Redesigning a Three-Helix Minibinder on a Tetratricopeptide Repeat Protein

The surface covered by this binder is mostly helical, with a loop near the target's C-terminal end. It mixes greasy patches and aromatic rings with acidic and basic side chains, so a binder needs both nonpolar surface and well-placed charge. The target is a tetratricopeptide repeat protein from Alphaproteobacteria, possibly one domain of a longer chain. Such repeats are pairs of helices that often serve as docking surfaces for other proteins. Nothing here was measured at the bench: the structures and the effects of every substitution are computed.

The target's sequence is: MKYLFISALIASPVFADTCPPAKDYSAELAELAIAANKASDEREGRIVSDKMWDVWLRAPDEASQKKLDYGMRQRARNDFTGAYQSFDSLVSYCPLYAEGYNQRAFISYLTKDYAAALDDLNSALKLSPNHVAAQSGRALTLMNLGQLAEARLQLQAALKNNPWLSERALLDKGAPLAIKGEDI

The binder is a minibinder of 90 residues, and its second and third helices make nearly all the contacts. It is the first template: DDDEEFTKLVKEISKIENPEEAWSILILIIIEHRQYDTFYYSARRYRLRNDDDDDDDDDDDDDDIILILNQMQRYRRLYRRLKSIIERRR

The predicted pose of the binder on its target:
Amino acid sequence: MKYLFISALIASPVFADTCPPAKDYSAELAELAIAANKASDEREGRIVSDKMWDVWLRAPDEASQKKLDYGMRQRARNDFTGAYQSFDSLVSYCPLYAEGYNQRAFISYLTKDYAAALDDLNSALKLSPNHVAAQSGRALTLMNLGQLAEARLQLQAALKNNPWLSERALLDKGAPLAIKGEDI
Amino acid sequence: DDDEEFTKLVKEISKIENPEEAWSILILIIIEHRQYDTFYYSARRYRLRNDDDDDDDDDDDDDDIILILNQMQRYRRLYRRLKSIIERRR
């Protein structure tokens, strides 16, 4: 007498080539924003900005880290096509990693595709709302799209997190994002 | 020679009288500085992680990092100079 074994389908093990969940660094970034607002000069502000970048550049795993680092090296060498492909691969592998979208947006900005840059910056800020470099990048992108009121509001939000941004000059009297006659 | 090129650029920037042109150049300086900033942070992190000195094929990266650091500092100086010129004309 022989009976058939019905094997239950066992859930697959965690794949090594699957991007892990993005870690939540919002508490660390909030402390850095407090430190940036307490800085007494531009040099101290830059030290805090460097620490913020160290946090944002923490990719979810080694594979995503290599894609990120290689794309940034390609951009620094003006290989924008190669850099875009590396960041596109990063976003496809880690769709919940905000920096992938921010870096791909910057390539689109450099190649003057401001609509594509805005879409990626919106995705980055949905994942990391207080990412100061994405906030300032979005402000510059909106400015190039002619959306000056929204660009100003975005830059003001970025400056609450880091008052030492070079882009702050764009809010000065006579600057492109200055208020020109208030309309309430 | 780099100092000569920088002095020439400062002289040309000082001649800008059109406010819209001055702001366009300031934005370009910000973008050029930002293009290299994140490369610098990536390269610095890689170096700090590999303190063991058993990597012989990174010599070209060291030269690139030094050149990039010099460019970033040049753009900071241009930014401050142009911003000062714009502020004095308000």

The first mutant combines I30T, Q35L and R76Y. In the template, the binder's I30, on helix 2, rests against S166 and E167 of the target. Q35, also on helix 2, contacts R75 and F106, and its side chain hydrogen-bonds to N78 and to the backbone of R75; its own backbone bonds to R75 as well. R76, on helix 3, lies against the target's R46, a like charge. The triple mutant is predicted to bind far more weakly, so the template stays. The model no longer places the binder with confidence, so no new contacts can be read, and the loss cannot be assigned to any one substitution.

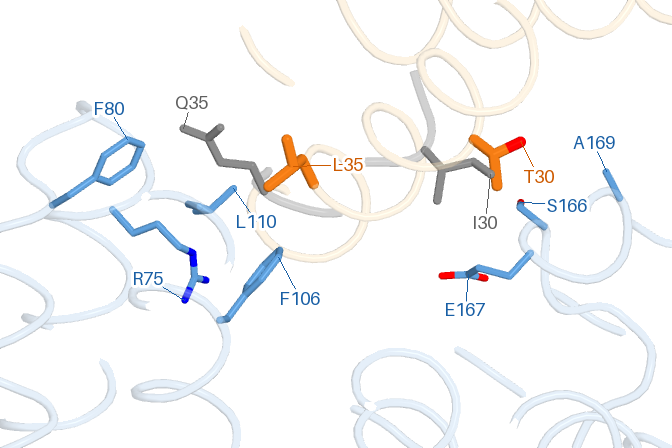
I30T and Q35L near target residues R75, F106, S166 and E167, with the old side chains in gray, the new ones in orange and the target's residues in blue. Only one of the repeated predictions is pictured each time, with dashes for its possible hydrogen bonds; a bond that most other predictions lack is treated as absent in the text.

The next mutant carries I30M, D64Y and R76F. I30 and R76 have the contacts just described, while the binder's D64, on helix 3, forms a salt bridge with the target's R77. A large predicted loss follows, and the template is kept. The pose is again uncertain. Tyrosine cannot replace the negative charge of D64, which may contribute, but the three changes are not separated.

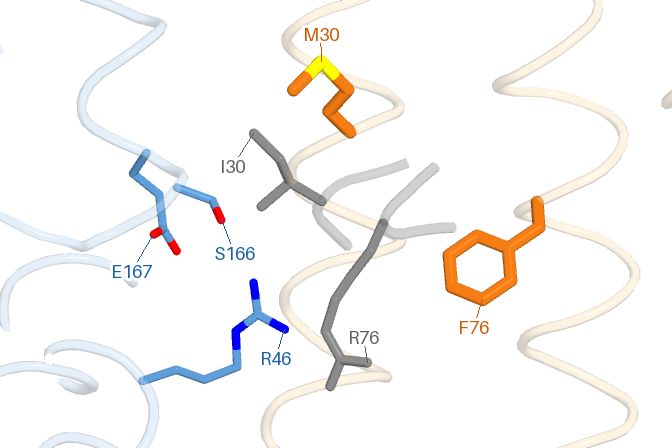
I30M and R76F beside target residues R46, S166 and E167.

I30V, Y41F and D64H come next. The binder's Y41, on helix 2, contacts D50 and W53 of the target and hydrogen-bonds to D50. The mutant is expected to hurt binding badly, and the template remains. No reliable new contacts emerge. Phenylalanine lacks the hydroxyl of tyrosine and so cannot keep the bond to D50, a plausible part of the loss, though the other two substitutions may matter as much.

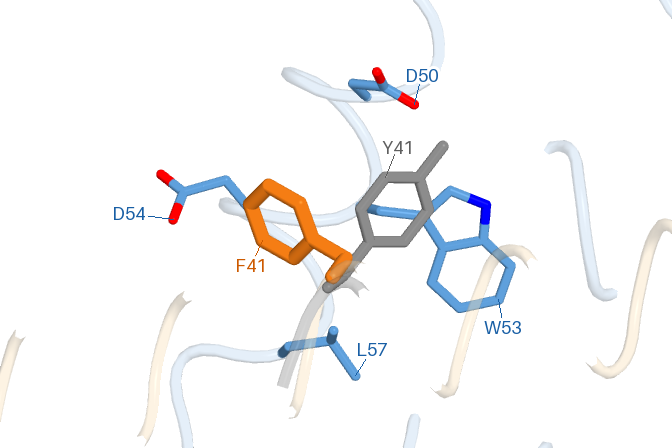
Y41F beside target residues D50, W53, D54 and L57.

I27A is a single substitution. The binder's I27, on helix 2, sits against M143 and L170, a greasy spot on the target. Predicted binding is much weaker, and the template is unchanged. The mutant's pose is not trustworthy, but the likely reason is size: alanine has too little nonpolar surface to fill the place of isoleucine.

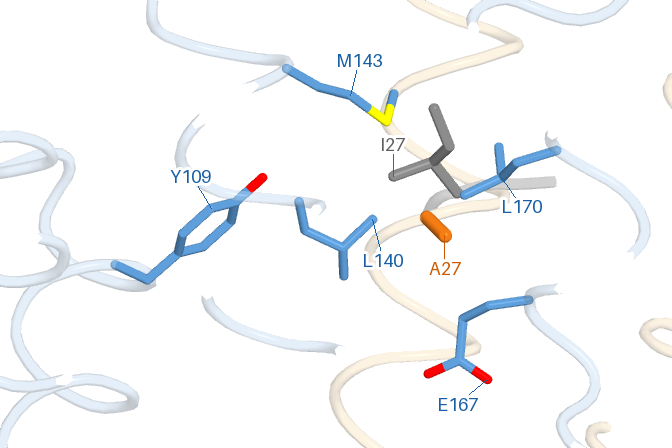
I27A beside target residues Y109, L140, M143, E167 and L170.

Q35S returns to the middle of helix 2, where Q35 touches R75 and F106 and bonds to R75 and N78. This mutant is predicted to diminish binding, clearly but less drastically than those before it, and it is set aside. Its contacts cannot be read with confidence. Serine is polar but short, so it probably reaches less of the target.

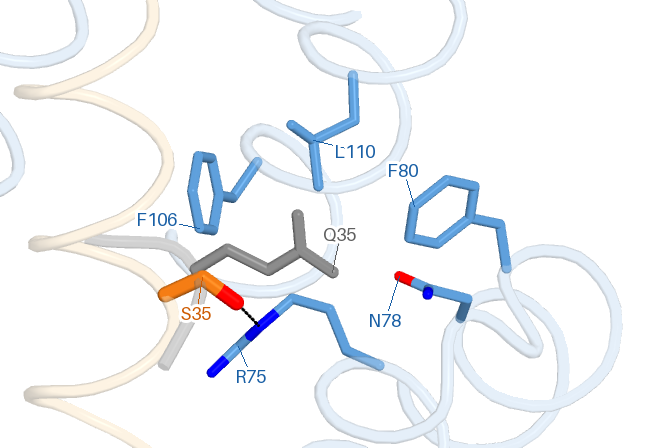
Q35S beside target residues R75, N78, F80, F106 and L110.

L26I, R34W and F39M are made together on helix 2. The binder's L26 makes only slight contact with the target's A169. R34 lies against F106 and A133 and hydrogen-bonds to S136 and to the backbone of A133. F39 covers M72, R73 and A76. The result is a large predicted loss, and the template holds. The pose is unclear. Tryptophan lacks arginine's positive charge, which may be part of the cause, but the trio cannot be untangled.

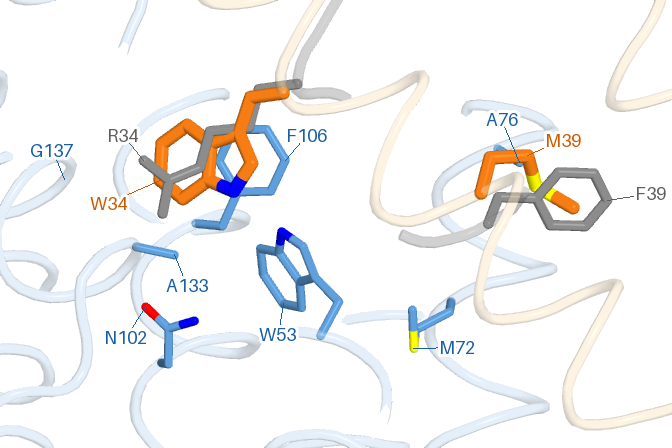
R34W and F39M among target residues W53, M72, A76, F106 and A133.

S42N changes one small polar residue for a larger one. The binder's S42, on helix 2, hydrogen-bonds to the target's D69 and touches M72. Predicted binding is weaker, a plain loss, and the template stays. No dependable contacts are seen for N42. Since asparagine is also polar, its extra bulk is the likelier problem.

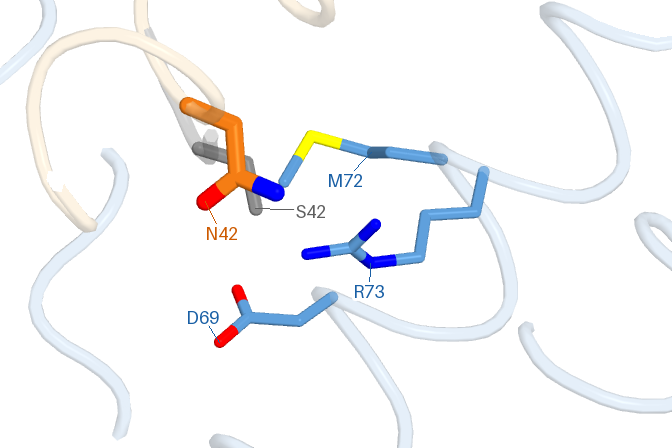
S42N beside target residues D69, M72 and R73.

R34V tests R34 alone, with its contacts to F106 and A133 and its hydrogen bonds to S136 and the backbone of A133. The mutant is expected to hurt binding severely, and it is not carried forward. The model gives no firm pose. Valine is short and uncharged, and its side chain cannot form hydrogen bonds, so it probably leaves the site's polar groups unsatisfied.

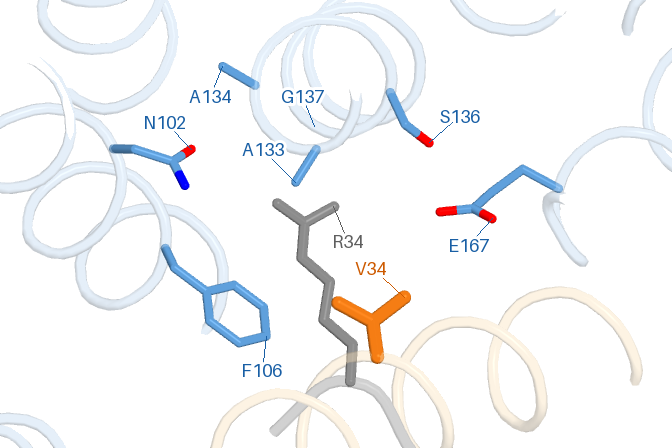
R34V beside target residues F106, A133, S136 and E167.

R34Y puts a large aromatic residue at the same place, against the same template contacts. Again there is a large predicted loss, and the template survives. The new side chain's contacts remain unresolved. Tyrosine has size and a polar group but no positive charge, which suggests that bulk alone does not replace arginine here.

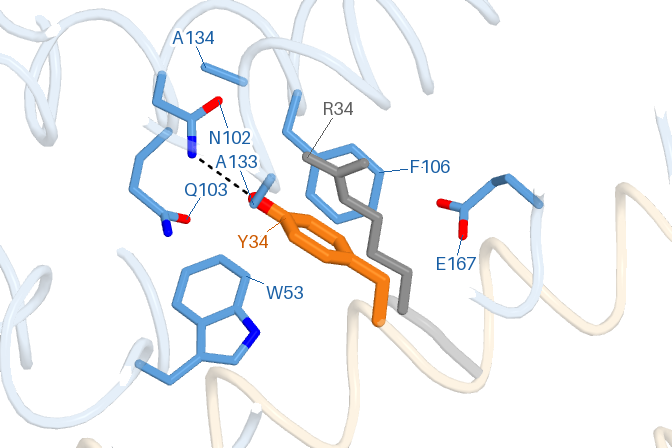
R34Y beside target residues W53, F106, A133 and E167.

R76M isolates a position seen earlier only in combinations. It removes the binder's positive charge beside the target's R46. The mutant is predicted to diminish binding, and the template is retained. M76 makes no lasting contact with the target, while the binder's Y79 gains contact with A169. Losing a like-charge pair might have been expected to help, and the contacts do not explain why it doesn't.

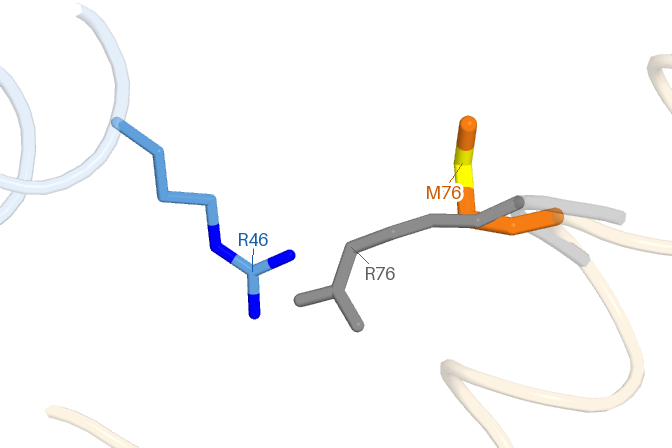
R76M beside target residue R46.

F39H replaces the phenylalanine that covers M72, R73 and A76 of the target. This mutant is predicted to boost binding, and it becomes the new template. H39 keeps contact only with A76, and the salt bridge between the binder's D61 and the target's R73 disappears. With fewer contacts listed, the gain has no clear explanation in the model.

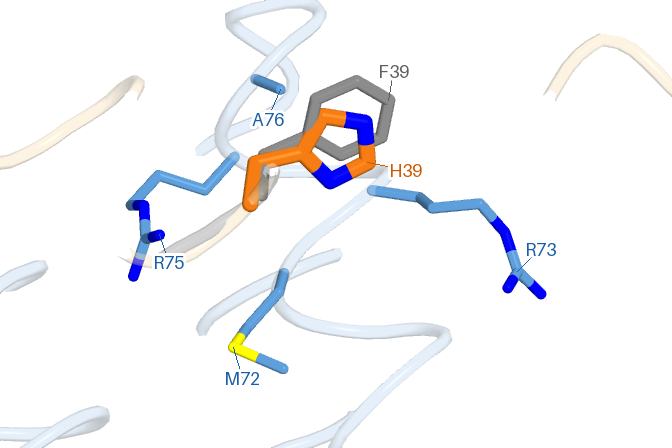
F39H beside target residues M72, R73, R75 and A76.

R34K, R44S and K83E are made on the H39 template. There, the binder's R34 touches F106 and bonds to S136 and the backbone of A133; R44, on helix 2, has a salt bridge with D54; and K83, on helix 3, contacts A169 near the like-charged R168. A large predicted loss results, and the H39 template stays. The new pose is uncertain. Serine cannot maintain the R44 salt bridge, which may contribute, but the shares of the three are unknown.

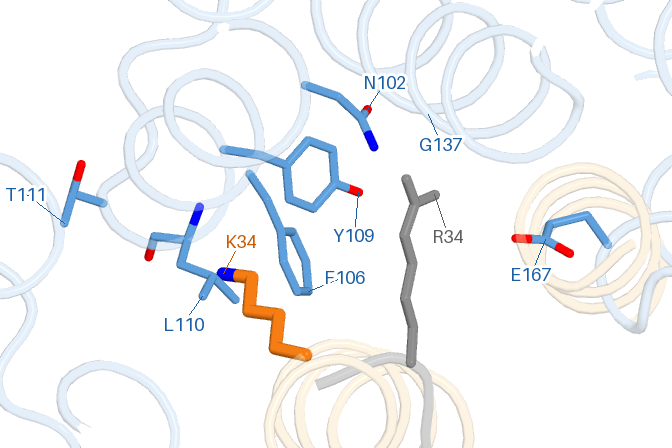
R34K laid onto the earlier design's pose, with target residues F106, Y109, L110, G137 and E167.

Q35F, T38Q and A43L follow, all on helix 2. In the current template, the binder's Q35 contacts F106 and L110, and its backbone bonds to R75. T38 contacts W53 and hydrogen-bonds to R75. A43 has no steady contact with the target. The triple mutant brings a predicted gain and becomes the template. F35 now rests against R75, A76 and F80; Q38 reaches W53, M72 and R75 and hydrogen-bonds to Q103; L43 only grazes R73. The binder's R45 also gains a hydrogen bond to Q65. The longer Q38 and the aromatic F35 probably offer more contact surface, but the gain belongs to the set.

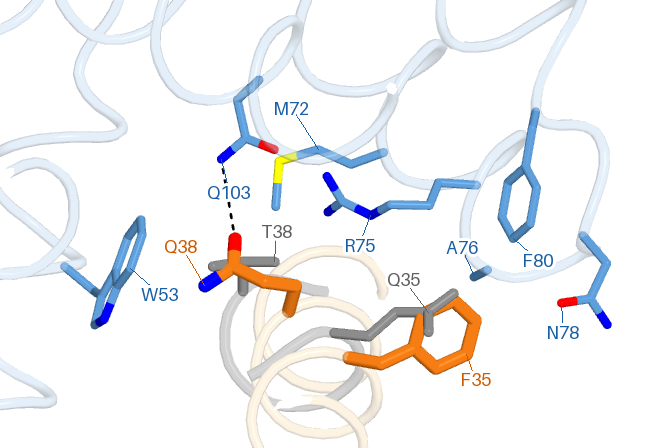
Q35F and T38Q among target residues W53, M72, R75, A76, F80 and Q103.

I31T alters a helix 2 residue that contacts the target's Y109. Predicted binding is much weaker, and the template is kept. Here the pose can be read: T31 still touches Y109 and even hydrogen-bonds to it. Several contacts appear elsewhere, including F35 with F106, while Y41 loses L57. The added hydrogen bond evidently does not compensate, perhaps because threonine is smaller and less greasy than isoleucine.

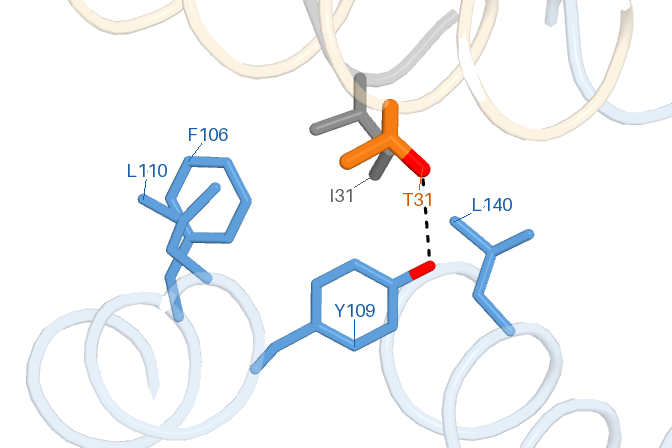
I31T beside target residues F106, Y109, L110 and L140.

R34Q, D37E and Q38S are combined next. In the template, the binder's R34 now also has a salt bridge with E167, alongside its contacts with F106, A133 and S136. D37 has a salt bridge with R46, and Q38 has the contacts it gained with its arrival. The mutant is expected to hurt binding greatly, and the template is unchanged. No confident contacts replace the old ones. Glutamine cannot form R34's salt bridge, a likely but unproven contributor among three changes.

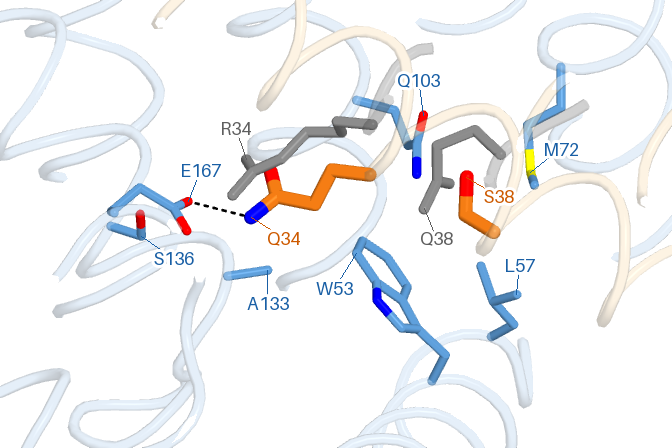
R34Q and Q38S among target residues W53, M72, Q103, A133, S136 and E167.

E87D shortens an acidic side chain on helix 3, near the target's D172, which carries the same charge. The mutant is predicted to bind more strongly, and it becomes the template. D87 remains close to D172, but the binder's K83 now forms a salt bridge with that same residue. This new pairing of opposite charges may account for the gain.

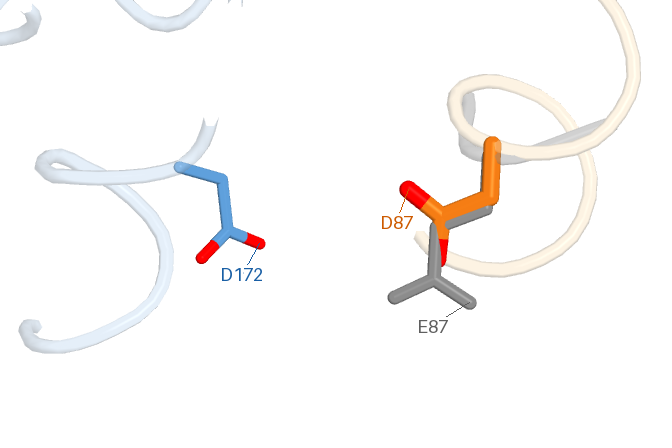
E87D beside target residue D172.

The best design overall is this last template, which carries Q35F, T38Q, F39H, A43L and E87D. Its predicted gain over the starting design is large, and its modelled interface is confident. Its sequence is: DDDEEFTKLVKEISKIENPEEAWSILILIIIEHRFYDQHYYSLRRYRLRNDDDDDDDDDDDDDDIILILNQMQRYRRLYRRLKSIIDRRR

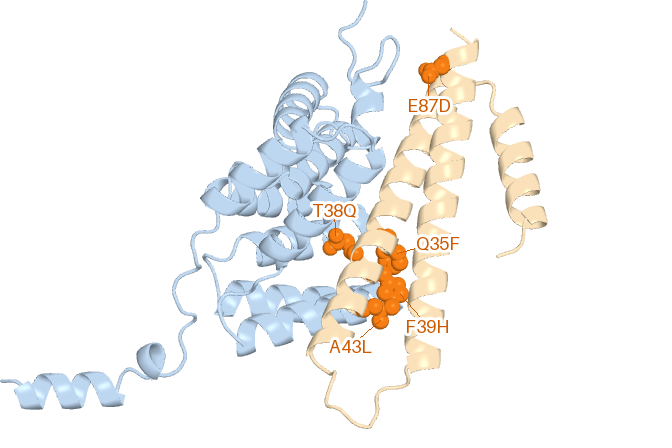
The whole final complex, with the target in pale blue, the binder in pale orange and the side chains that differ from the start as orange spheres.

What this target seems to want is a second helix that combines greasy contacts with precisely placed polar ones. The predictions favor isoleucine at binder positions 27 and 31, against L170 and Y109; shrinking either one alone is costly. Isoleucine is also the safer choice at 30, though its replacements were tried only in company. Arginine at 34 is the firmest polar requirement: valine and tyrosine each fail alone, and tryptophan, lysine and glutamine fail within combinations. It meets F106, A133, S136 and E167.

At 35, serine alone is unfavorable, while phenylalanine belongs to a successful set; leucine appears only in a losing one. Glutamine at 38, which reaches W53, R75 and Q103, shares that set's credit. Histidine is favored over phenylalanine at 39, for reasons the contacts leave open, and a small serine is favored over asparagine at 42. Tyrosine at 41 and arginine at 44 make sensible polar partners for D50 and D54, but neither has been tested alone.

On helix 3, the predictions favor keeping arginine at 76 despite the nearby R46, and aspartate at 87 with lysine at 83 available to pair with D172. The main things to avoid are trimming the greasy contacts, removing the charge at 34, and assuming that one new hydrogen bond will repay lost nonpolar surface.